# Side-chain swaps in a nanobody against a Barnesiella PepSY-like protein

The target was a putative beta-lactamase-inhibitor-like PepSY-like domain-containing protein from Barnesiella.

Target sequence: MKKILCSFMVLFAWVAMSSCDDDKRVDYQYLPAAIHQFVDNYFADVQVLKAEEEDDEPRYKLWLSNGFELKFYRDGGWQEVDGNLQVLPSALQIGILPGNLLTYTATQYPDAGIVEVSRYRWGYQIELNTAPVTEVKFNNDGEVTTTGGGR

Starting nanobody, numbered sequentially along the chain: EVQLVESGGRLVRTGGSLRLSCAASGRTSGVFVMGWFRQAPGKEREVVAAINVFDGSSWHADFVKGRFTISRDNAKNTVYLQMNSLKPEDTAVYYCAAFAFLGDSGYVKFYWGQGTQVTVSS

Predicted starting complex, target first:
């Protein structure tokens, strides 16, 4: 039972906790060029604090010094931009989101900002900083949809 | 900031056509969407159509699909609403809107025109 053993070792030894955490850590410099291009394009003055690699998609996760978290597919295509309740910068929204997704969001949620977006094979899911948080799904054409899971 | 001036609203018969225009002026650099809303007496204002000024993608409400078309002339900072097969229920004040990012932030500011009356008679 790996989960139970890791939790139990955290209770008794910091060394075991460090070993569990470090298994996924990778050196950002060796990640696909597309990931570097994405970070350079939208987060030029921001440092990558940590990078991890998973066995499954999304393959790569980055933690940035401004509090953003990014996920990428194996091929280096972006999968998730998570502002952790910070609104996504305008240049990023324009650069990665379909125009009609931005249009719908602006017209239907005028008092909210987009704080997270995820890309899936079926389309996009956004999170808006309403109270409570609102999630909206869009197909690949940027039209609102109810179809599509979390994958 | 952004000023919007609509024109083209008038009385037309059922089945007729009409083209609305909206000219944007002022500080338009942050505008990423322009669109048309309408408000009929006793009803809430509703979005009719919108267009992204960067990639030209457009959206139309279901109640106007196949009848109304939004378009844009980038050189003139002008959007149009071509309205065909008009029905009495299309009678409303039509408002132009512009949606602009507030500086580098991802928040949006809205600008409205004065409105132009469209009346469709039987």
């Amino acid at each position: 039972m790996k989960k139970i053993l890791c939790s139990f070792m955290v209770l008794f030894a910091w060394v075991a906790m460090s070993s569990c955490d470090d298994d996924k850590r990778v050196d950002y410099q060796y990640l696909p060029a597309a990931i570097h291009q994405f970070v350079d394009n939208y987060f030029a003055d921001v440092q990558v604090l940590k990078a991890e690699e998973e066995d499954d998609e999304p393959r790569y996760k980055l933690w940035l010094s401004n509090g953003f978290e990014l996920k990428f597919y194996r091929d280096g295509g972006w999968q998730e931009v998570d502002g952790n309740l910070q609104v996504l910068p305008s240049a990023l929204q324009i650069g990665i989101l379909p125009g009609n997704l931005l249009t719908y969001t602006a017209t239907q949620y005028p008092d909210a900002g987009i704080v997270e977006v995820s890309r899936y094979r079926w389309g996009y899911q956004i999170e808006l900083n309403t109270a409570p948080v609102t999630e909206v799904k869009f197909n690949n054409d940027g039209e609102v949809t109810t179809t599509g899971g979390g994958r | 900031e952004v000023q919007l001036v609509e024109s083209g609203g008038r009385l037309v018969r059922t089945g007729g056509s009409l083209r609305l225009s909206c000219a944007a002026s002022g500080r338009t650099s942050g505008v990423f969407v322009m669109g048309w809303f309408r408000q009929a007496p006793g009803k809430e204002r509703e979005v009719v159509a919108a267009i992204n000024v960067f990639d030209g993608s457009s959206w139309h409400a279901d109640f106007v699909k196949g009848r109304f078309t939004i378009s844009r002339d980038n050189a003139k900072n002008t959007v149009y609403l071509q309205m065909n097969s008009l029905k009495p229920e299309d009678t409303a004040v039509y408002y132009c809107a512009a949606f602009a990012f507030l500086g580098d932030s991802g928040y949006v500011k809205f600008y409205w025109g004065q409105g132009t009356q469209v009346t469709v008679s039987s």

All structures were computer models, and all effects on binding were predicted from them rather than measured.

## Trial 1: N52→E, D104→G, Y107→E

Edited by N52→E, D104→G and Y107→E, the binder was predicted to bind far less strongly than the parent (the best design so far, here the starting one). In the parent, binder N52 lay against target G99, binder Y107 against target V87, and the backbone of binder D104 hydrogen-bonded to target S90. The variant could not be placed reliably. Carboxylates beside uncharged surface, or a CDR3 loosened by glycine, may have been responsible.

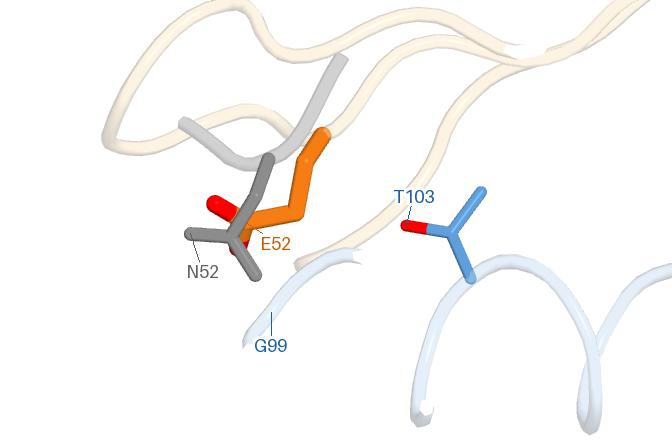
N52→E near target G99 and T103, with the old side chain gray, the new one orange and target residues blue. In every panel, a dashed line is a polar contact in that particular model; the text counts only contacts that most of the models share.

## Trial 2: N52→H, F54→Y, G106→E

The N52→H, F54→Y, G106→E variant performed far worse than the parent in prediction. In CDR2, N52 and F54 had rested on target G99 and I94, respectively, while G106 in CDR3 grazed target V87–S90 and Q93. The new contacts were uncertain. A glutamate may have crowded that stretch, but no swap was isolated.

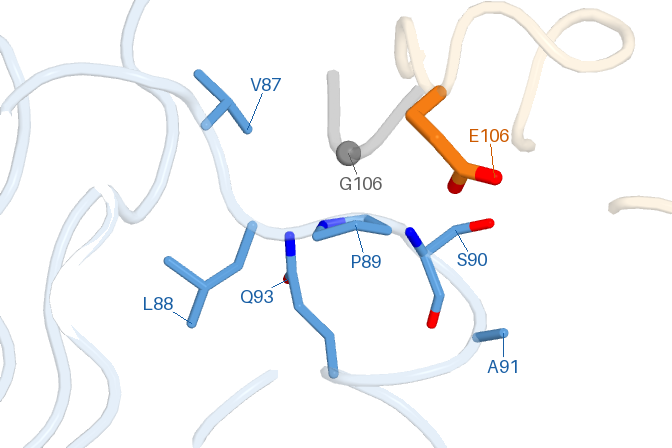
G106→E laid onto the parent's pose, with target V87–A91 and Q93.

## Trial 3: F54→R, F101→T, S105→L

The F54→R, F101→T, S105→L variant was predicted to bind much worse. Both binder phenylalanines had met target I94, with F101 also covering target S90 and Q93, whereas binder S105 only brushed S90. No dependable binding mode emerged, plausibly because a charged chain and a small polar one could not replace rings around an isoleucine.

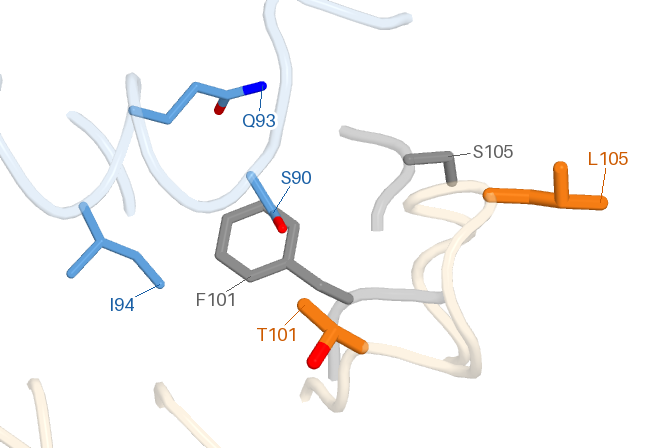
F101→T and S105→L laid onto the parent's pose, with target S90, Q93 and I94.

## Trial 4: F99→H, S105→A, G106→A

With F99→H, S105→A and G106→A in place, the modelled binder fell far short of the parent. F99 in CDR3 had packed against the target helix at A106 and T107, while the other positions made only glancing contact. The variant's placement was unresolved. Polar histidine may have suited those methyl-bearing residues poorly, although the alanines could also have altered the loop.

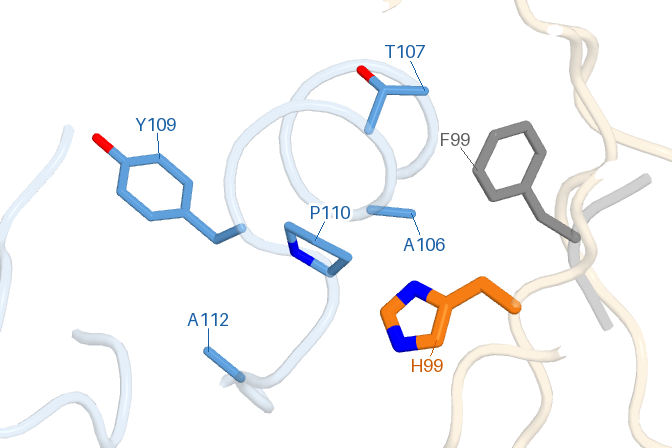
F99→H with target A106, T107, Y109, P110 and A112.

## Trial 5: D55→Y, G106→E, F110→W

The combination D55→Y, G106→E and F110→W was predicted to lower affinity sharply. Binder D55 and G106 had skimmed the target, near G99 and S90 respectively, and binder F110 had leaned on target P110. Every swap added bulk, which suggested crowding, but there was no trustworthy pose in which to check this.

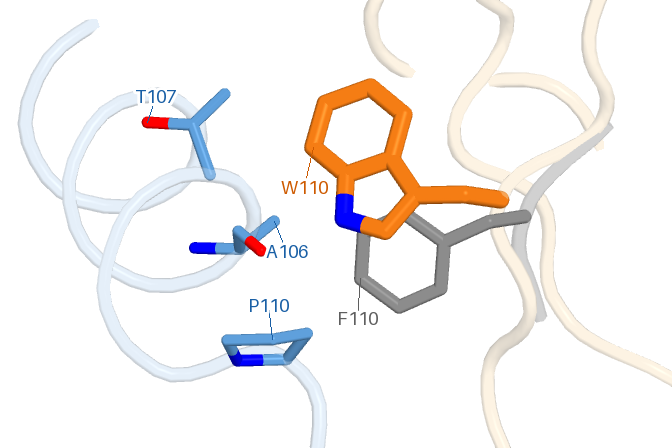
F110→W laid onto the parent's pose, with target A106, T107 and P110.

## Trial 6: D55→N, F99→V, F101→S

After D55→N, F99→V and F101→S, the binder was expected to bind far less strongly. Besides neutralizing the peripheral D55, these swaps removed the CDR3 rings that had covered target A106 and T107 and target S90, Q93 and I94. The resulting geometry was uncertain, but valine and serine were probably too short to cover the same surfaces.

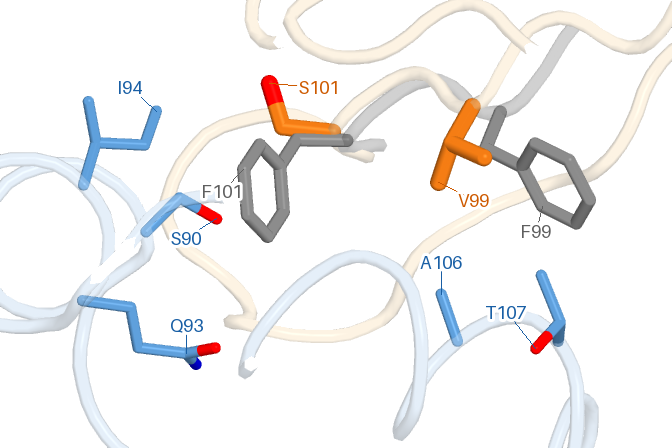
F99→V and F101→S with target S90, Q93, I94, A106 and T107.

## Trial 7: F101→N, Y107→M, F110→A

The F101→N, Y107→M, F110→A variant was computed to perform far worse than the parent. The replaced CDR3 rings had lain against the target around I94, V87 and P110, respectively. No convincing complex was obtained. Loss of nonpolar surface was a plausible cause, though each swap's share was unknown.

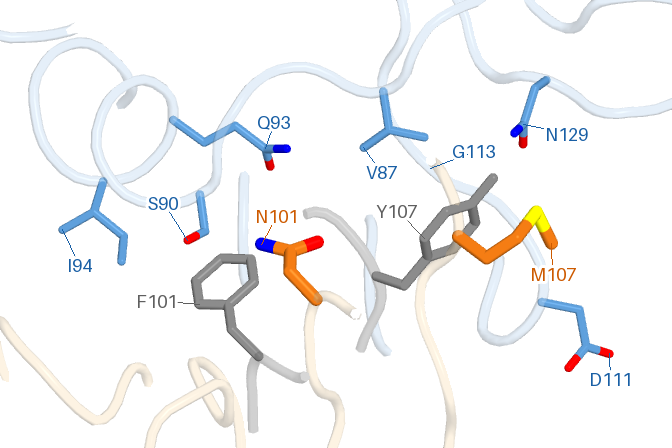
F101→N and Y107→M with target residues including V87, S90, Q93 and I94.

## Trial 8: F54→Y, F101→Y, G106→L

Predicted binding was much worse for the F54→Y, F101→Y, G106→L variant. Both binder rings beside target I94 gained a hydroxyl, and a leucine replaced the glycine near target V87–S90. With the new contacts unresolved, a buried hydroxyl at binder position 101 and crowding at 106 were only possible explanations.

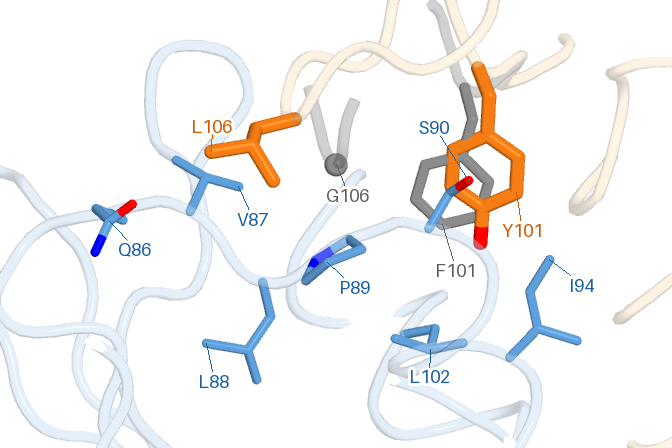
G106→L and F101→Y laid onto the parent's pose, with target Q86–S90, I94 and L102.

## Trial 9: F99→Y, G106→M, F110→M

With F99→Y, G106→M and F110→M, the binder was predicted to underperform the parent by a wide margin. Binder F99 had covered target A106 and T107, and binder F110 had met target P110, but the variant found no clear orientation. An unpaired hydroxyl against the helix may have been costly, as may a long side chain in place of glycine.

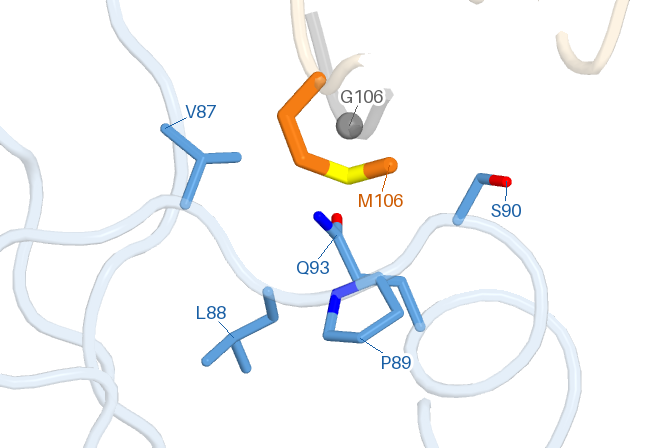
G106→M with target V87–S90 and Q93.

## Trial 10: A50→D, G106→A, Y107→L

Together, A50→D, G106→A and Y107→L were computed to be strongly affinity-lowering, so the starting design remained the parent. Binder A50 had lightly touched target T103, and binder G106 and Y107 had adjoined target V87. The variant's contacts could not be established. Aspartate may have buried a charge, or CDR3 may have needed glycine's backbone freedom.

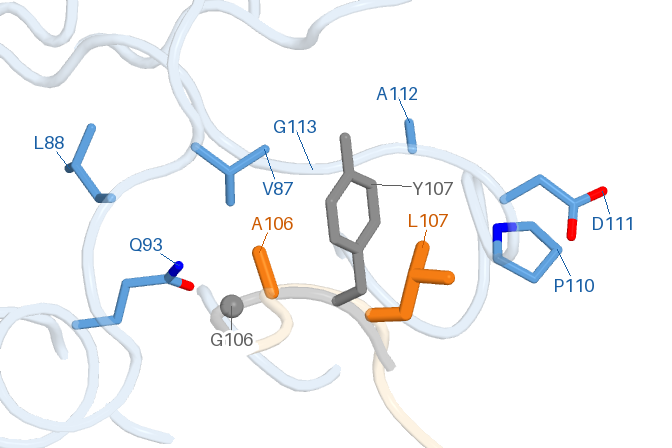
G106→A and Y107→L with target V87, L88, Q93 and P110–G113.

## Trial 11: D104→S

Edited by D104→S alone, the binder was predicted to bind more strongly, and it became the parent. Binder S104 kept the backbone-to-backbone hydrogen bond with target S90. A further bond from its backbone to S90 disappeared, while the backbone of binder G103 gained one. In CDR2, S57 added a hydrogen bond to target N100.

Since position 104 bonded through its main chain, the carboxylate was apparently dispensable. A small, neutral side chain may have cost less to desolvate or let the loop settle better.

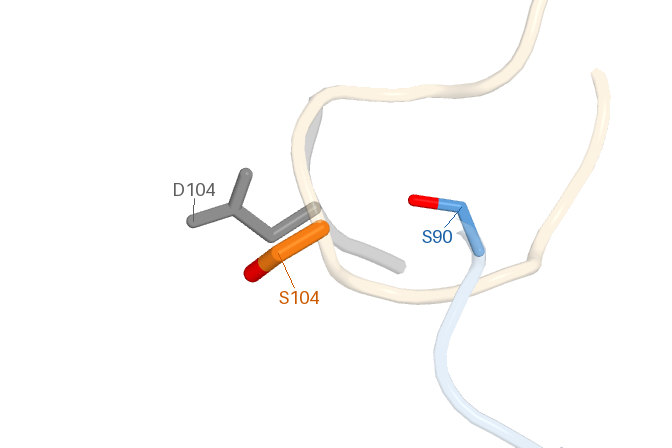
D104→S beside target S90.

## Trial 12: D55→K, S58→T, F110→E

The D55→K, S58→T, F110→E variant performed on par with the parent in prediction and was not carried forward. Where binder D55 had only grazed target G99, K55 packed against it and hydrogen-bonded to the backbone of target I94 and L97. Binder T58, like the serine, scarcely reached target N100. Binder E110 still lay on target P110 but brought a negative charge close to target D111. That repulsion may have cancelled a gain from the lysine.

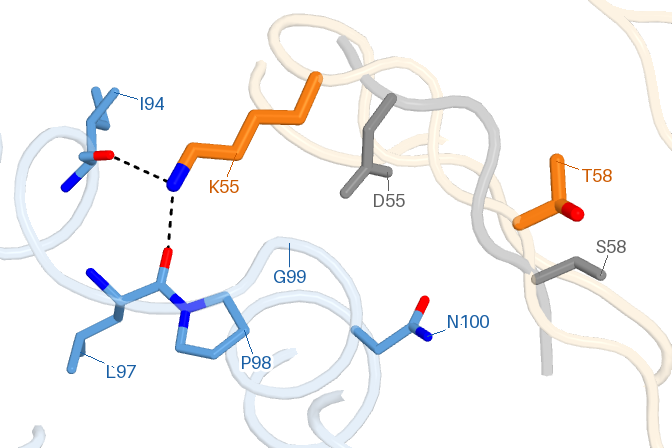
D55→K and S58→T with target I94 and L97–N100.

## Trial 13: F54→Y, F99→M, Y107→L

The F54→Y, F99→M, Y107→L variant was predicted to bind better and became the parent. Binder F54 had lacked a consistent contact in the previous parent, whereas Y54 settled on target I94. Binder M99, flexible and nonpolar, preserved the packing against target A106 and T107. Binder L107 retained only a faint version of the tyrosine's contact with target V87.

Renewed packing at target I94 may have supplied the gain, though no swap was tested alone. The result also suggested that F54→Y in trials 2 and 8, and Y107→L in trial 10, had not driven those losses.

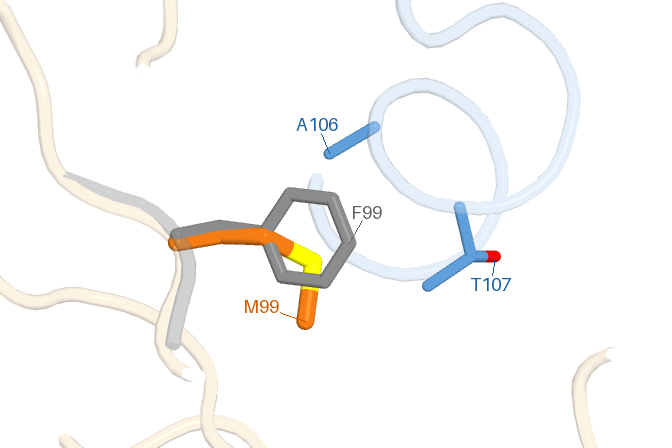
F99→M with target A106 and T107.

## Trial 14: M99→F, L102→I, F110→R

With M99→F, L102→I and F110→R in place, the modelled binder outperformed the parent and replaced it. The restored binder F99 covered target A106 and T107 as methionine had, and neither residue at binder position 102 made a lasting contact. Binder R110 took over the packing on target P110.

These unchanged contacts did not explain the gain. The rigid ring may have fitted better, or arginine may have complemented nearby target D111, although no salt bridge was seen.

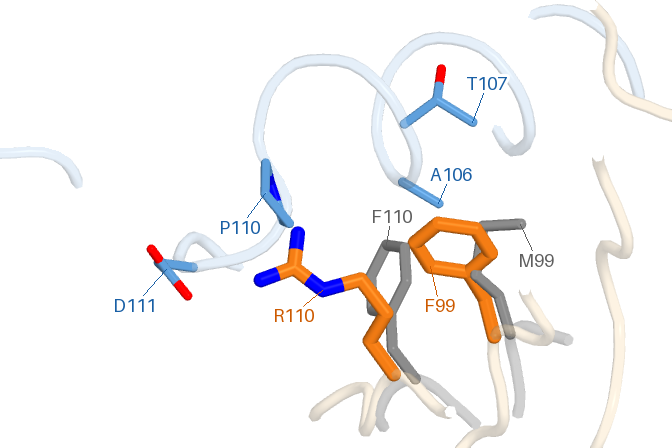
M99→F and F110→R with target A106, T107, P110 and D111.

## Trial 15: F101→P

F101→P was predicted to lower affinity greatly and was not kept. Binder F101 had spanned target S90, Q93 and I94, whereas proline merely brushed S90. Binder F32 also lost its contact with target A106. New packing of binder W59 on target Y104 and a backbone hydrogen bond from binder G106 to target S90 did not compensate. This single swap pointed to a need for the ring, although proline could also have distorted CDR3.

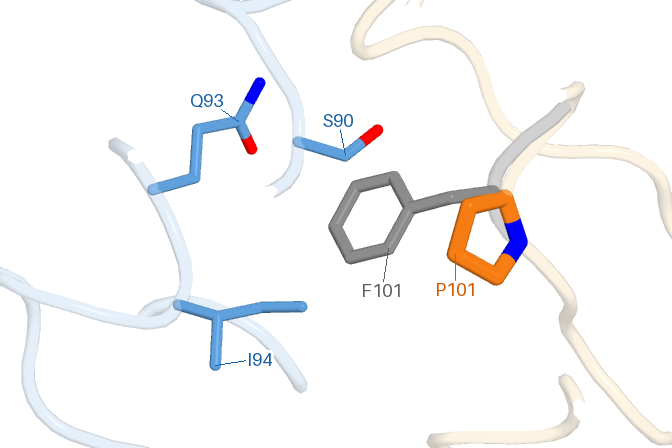
F101→P with target S90, Q93 and I94.

## Trial 16: L107→K

After L107→K, the binder was expected to bind about as strongly, and the parent was retained. Lysine, like leucine, hardly touched target V87, so its charge could probably stay in solvent. Binder S57 lost its hydrogen bond to the backbone of target N100 without evident cost.

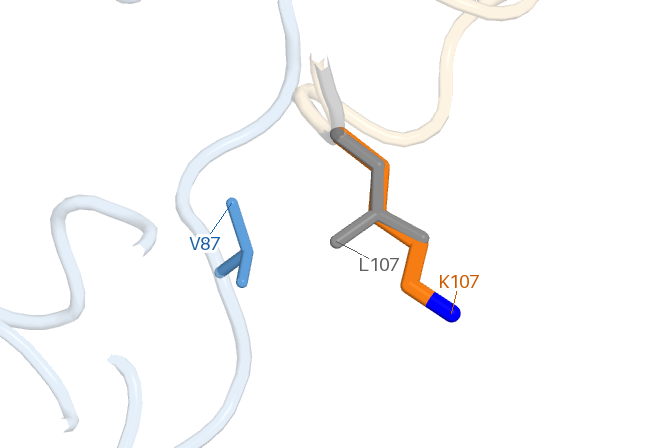
L107→K beside target V87.

## The final design

The best design came from trial 14 and was predicted to bind far better than the start. It carried F54→Y, L102→I, D104→S, Y107→L and F110→R, and its interface was modelled with confidence.

Final sequence: EVQLVESGGRLVRTGGSLRLSCAASGRTSGVFVMGWFRQAPGKEREVVAAINVYDGSSWHADFVKGRFTISRDNAKNTVYLQMNSLKPEDTAVYYCAAFAFIGSSGLVKRYWGQGTQVTVSS

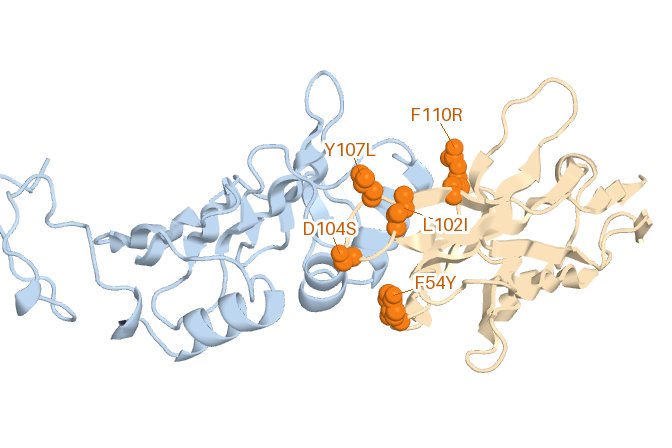
The final complex, with the target pale blue, the binder pale orange and side chains that differ from the start as orange spheres.

## What this target wants from a binder

The predictions favored large nonpolar side chains against the target's helices: phenylalanine at binder position 101 over target S90, Q93 and I94, and phenylalanine or methionine at 99 over target A106 and T107. Binder Y54 added a ring against target I94, while binder F32, V33, F37 and V47 together covered target L102, T103, A106 and T107.

Around this core, the best model placed a small, neutral serine at binder position 104, its backbone bonded to target S90, and polar N52, D55 and S57 of CDR2 along target G99 and N100. Binder positions 107 and 110 were more permissive, with leucine or lysine serving at the first and arginine packing on target P110 at the second.

The predictions argued most clearly against replacing binder F101. Substituting binder G106 or N52, placing aspartate at 50, or putting histidine, valine or tyrosine at 99 also accompanied large losses, but only alongside other swaps. These remained tentative cautions, as did placing a negative charge near target D111.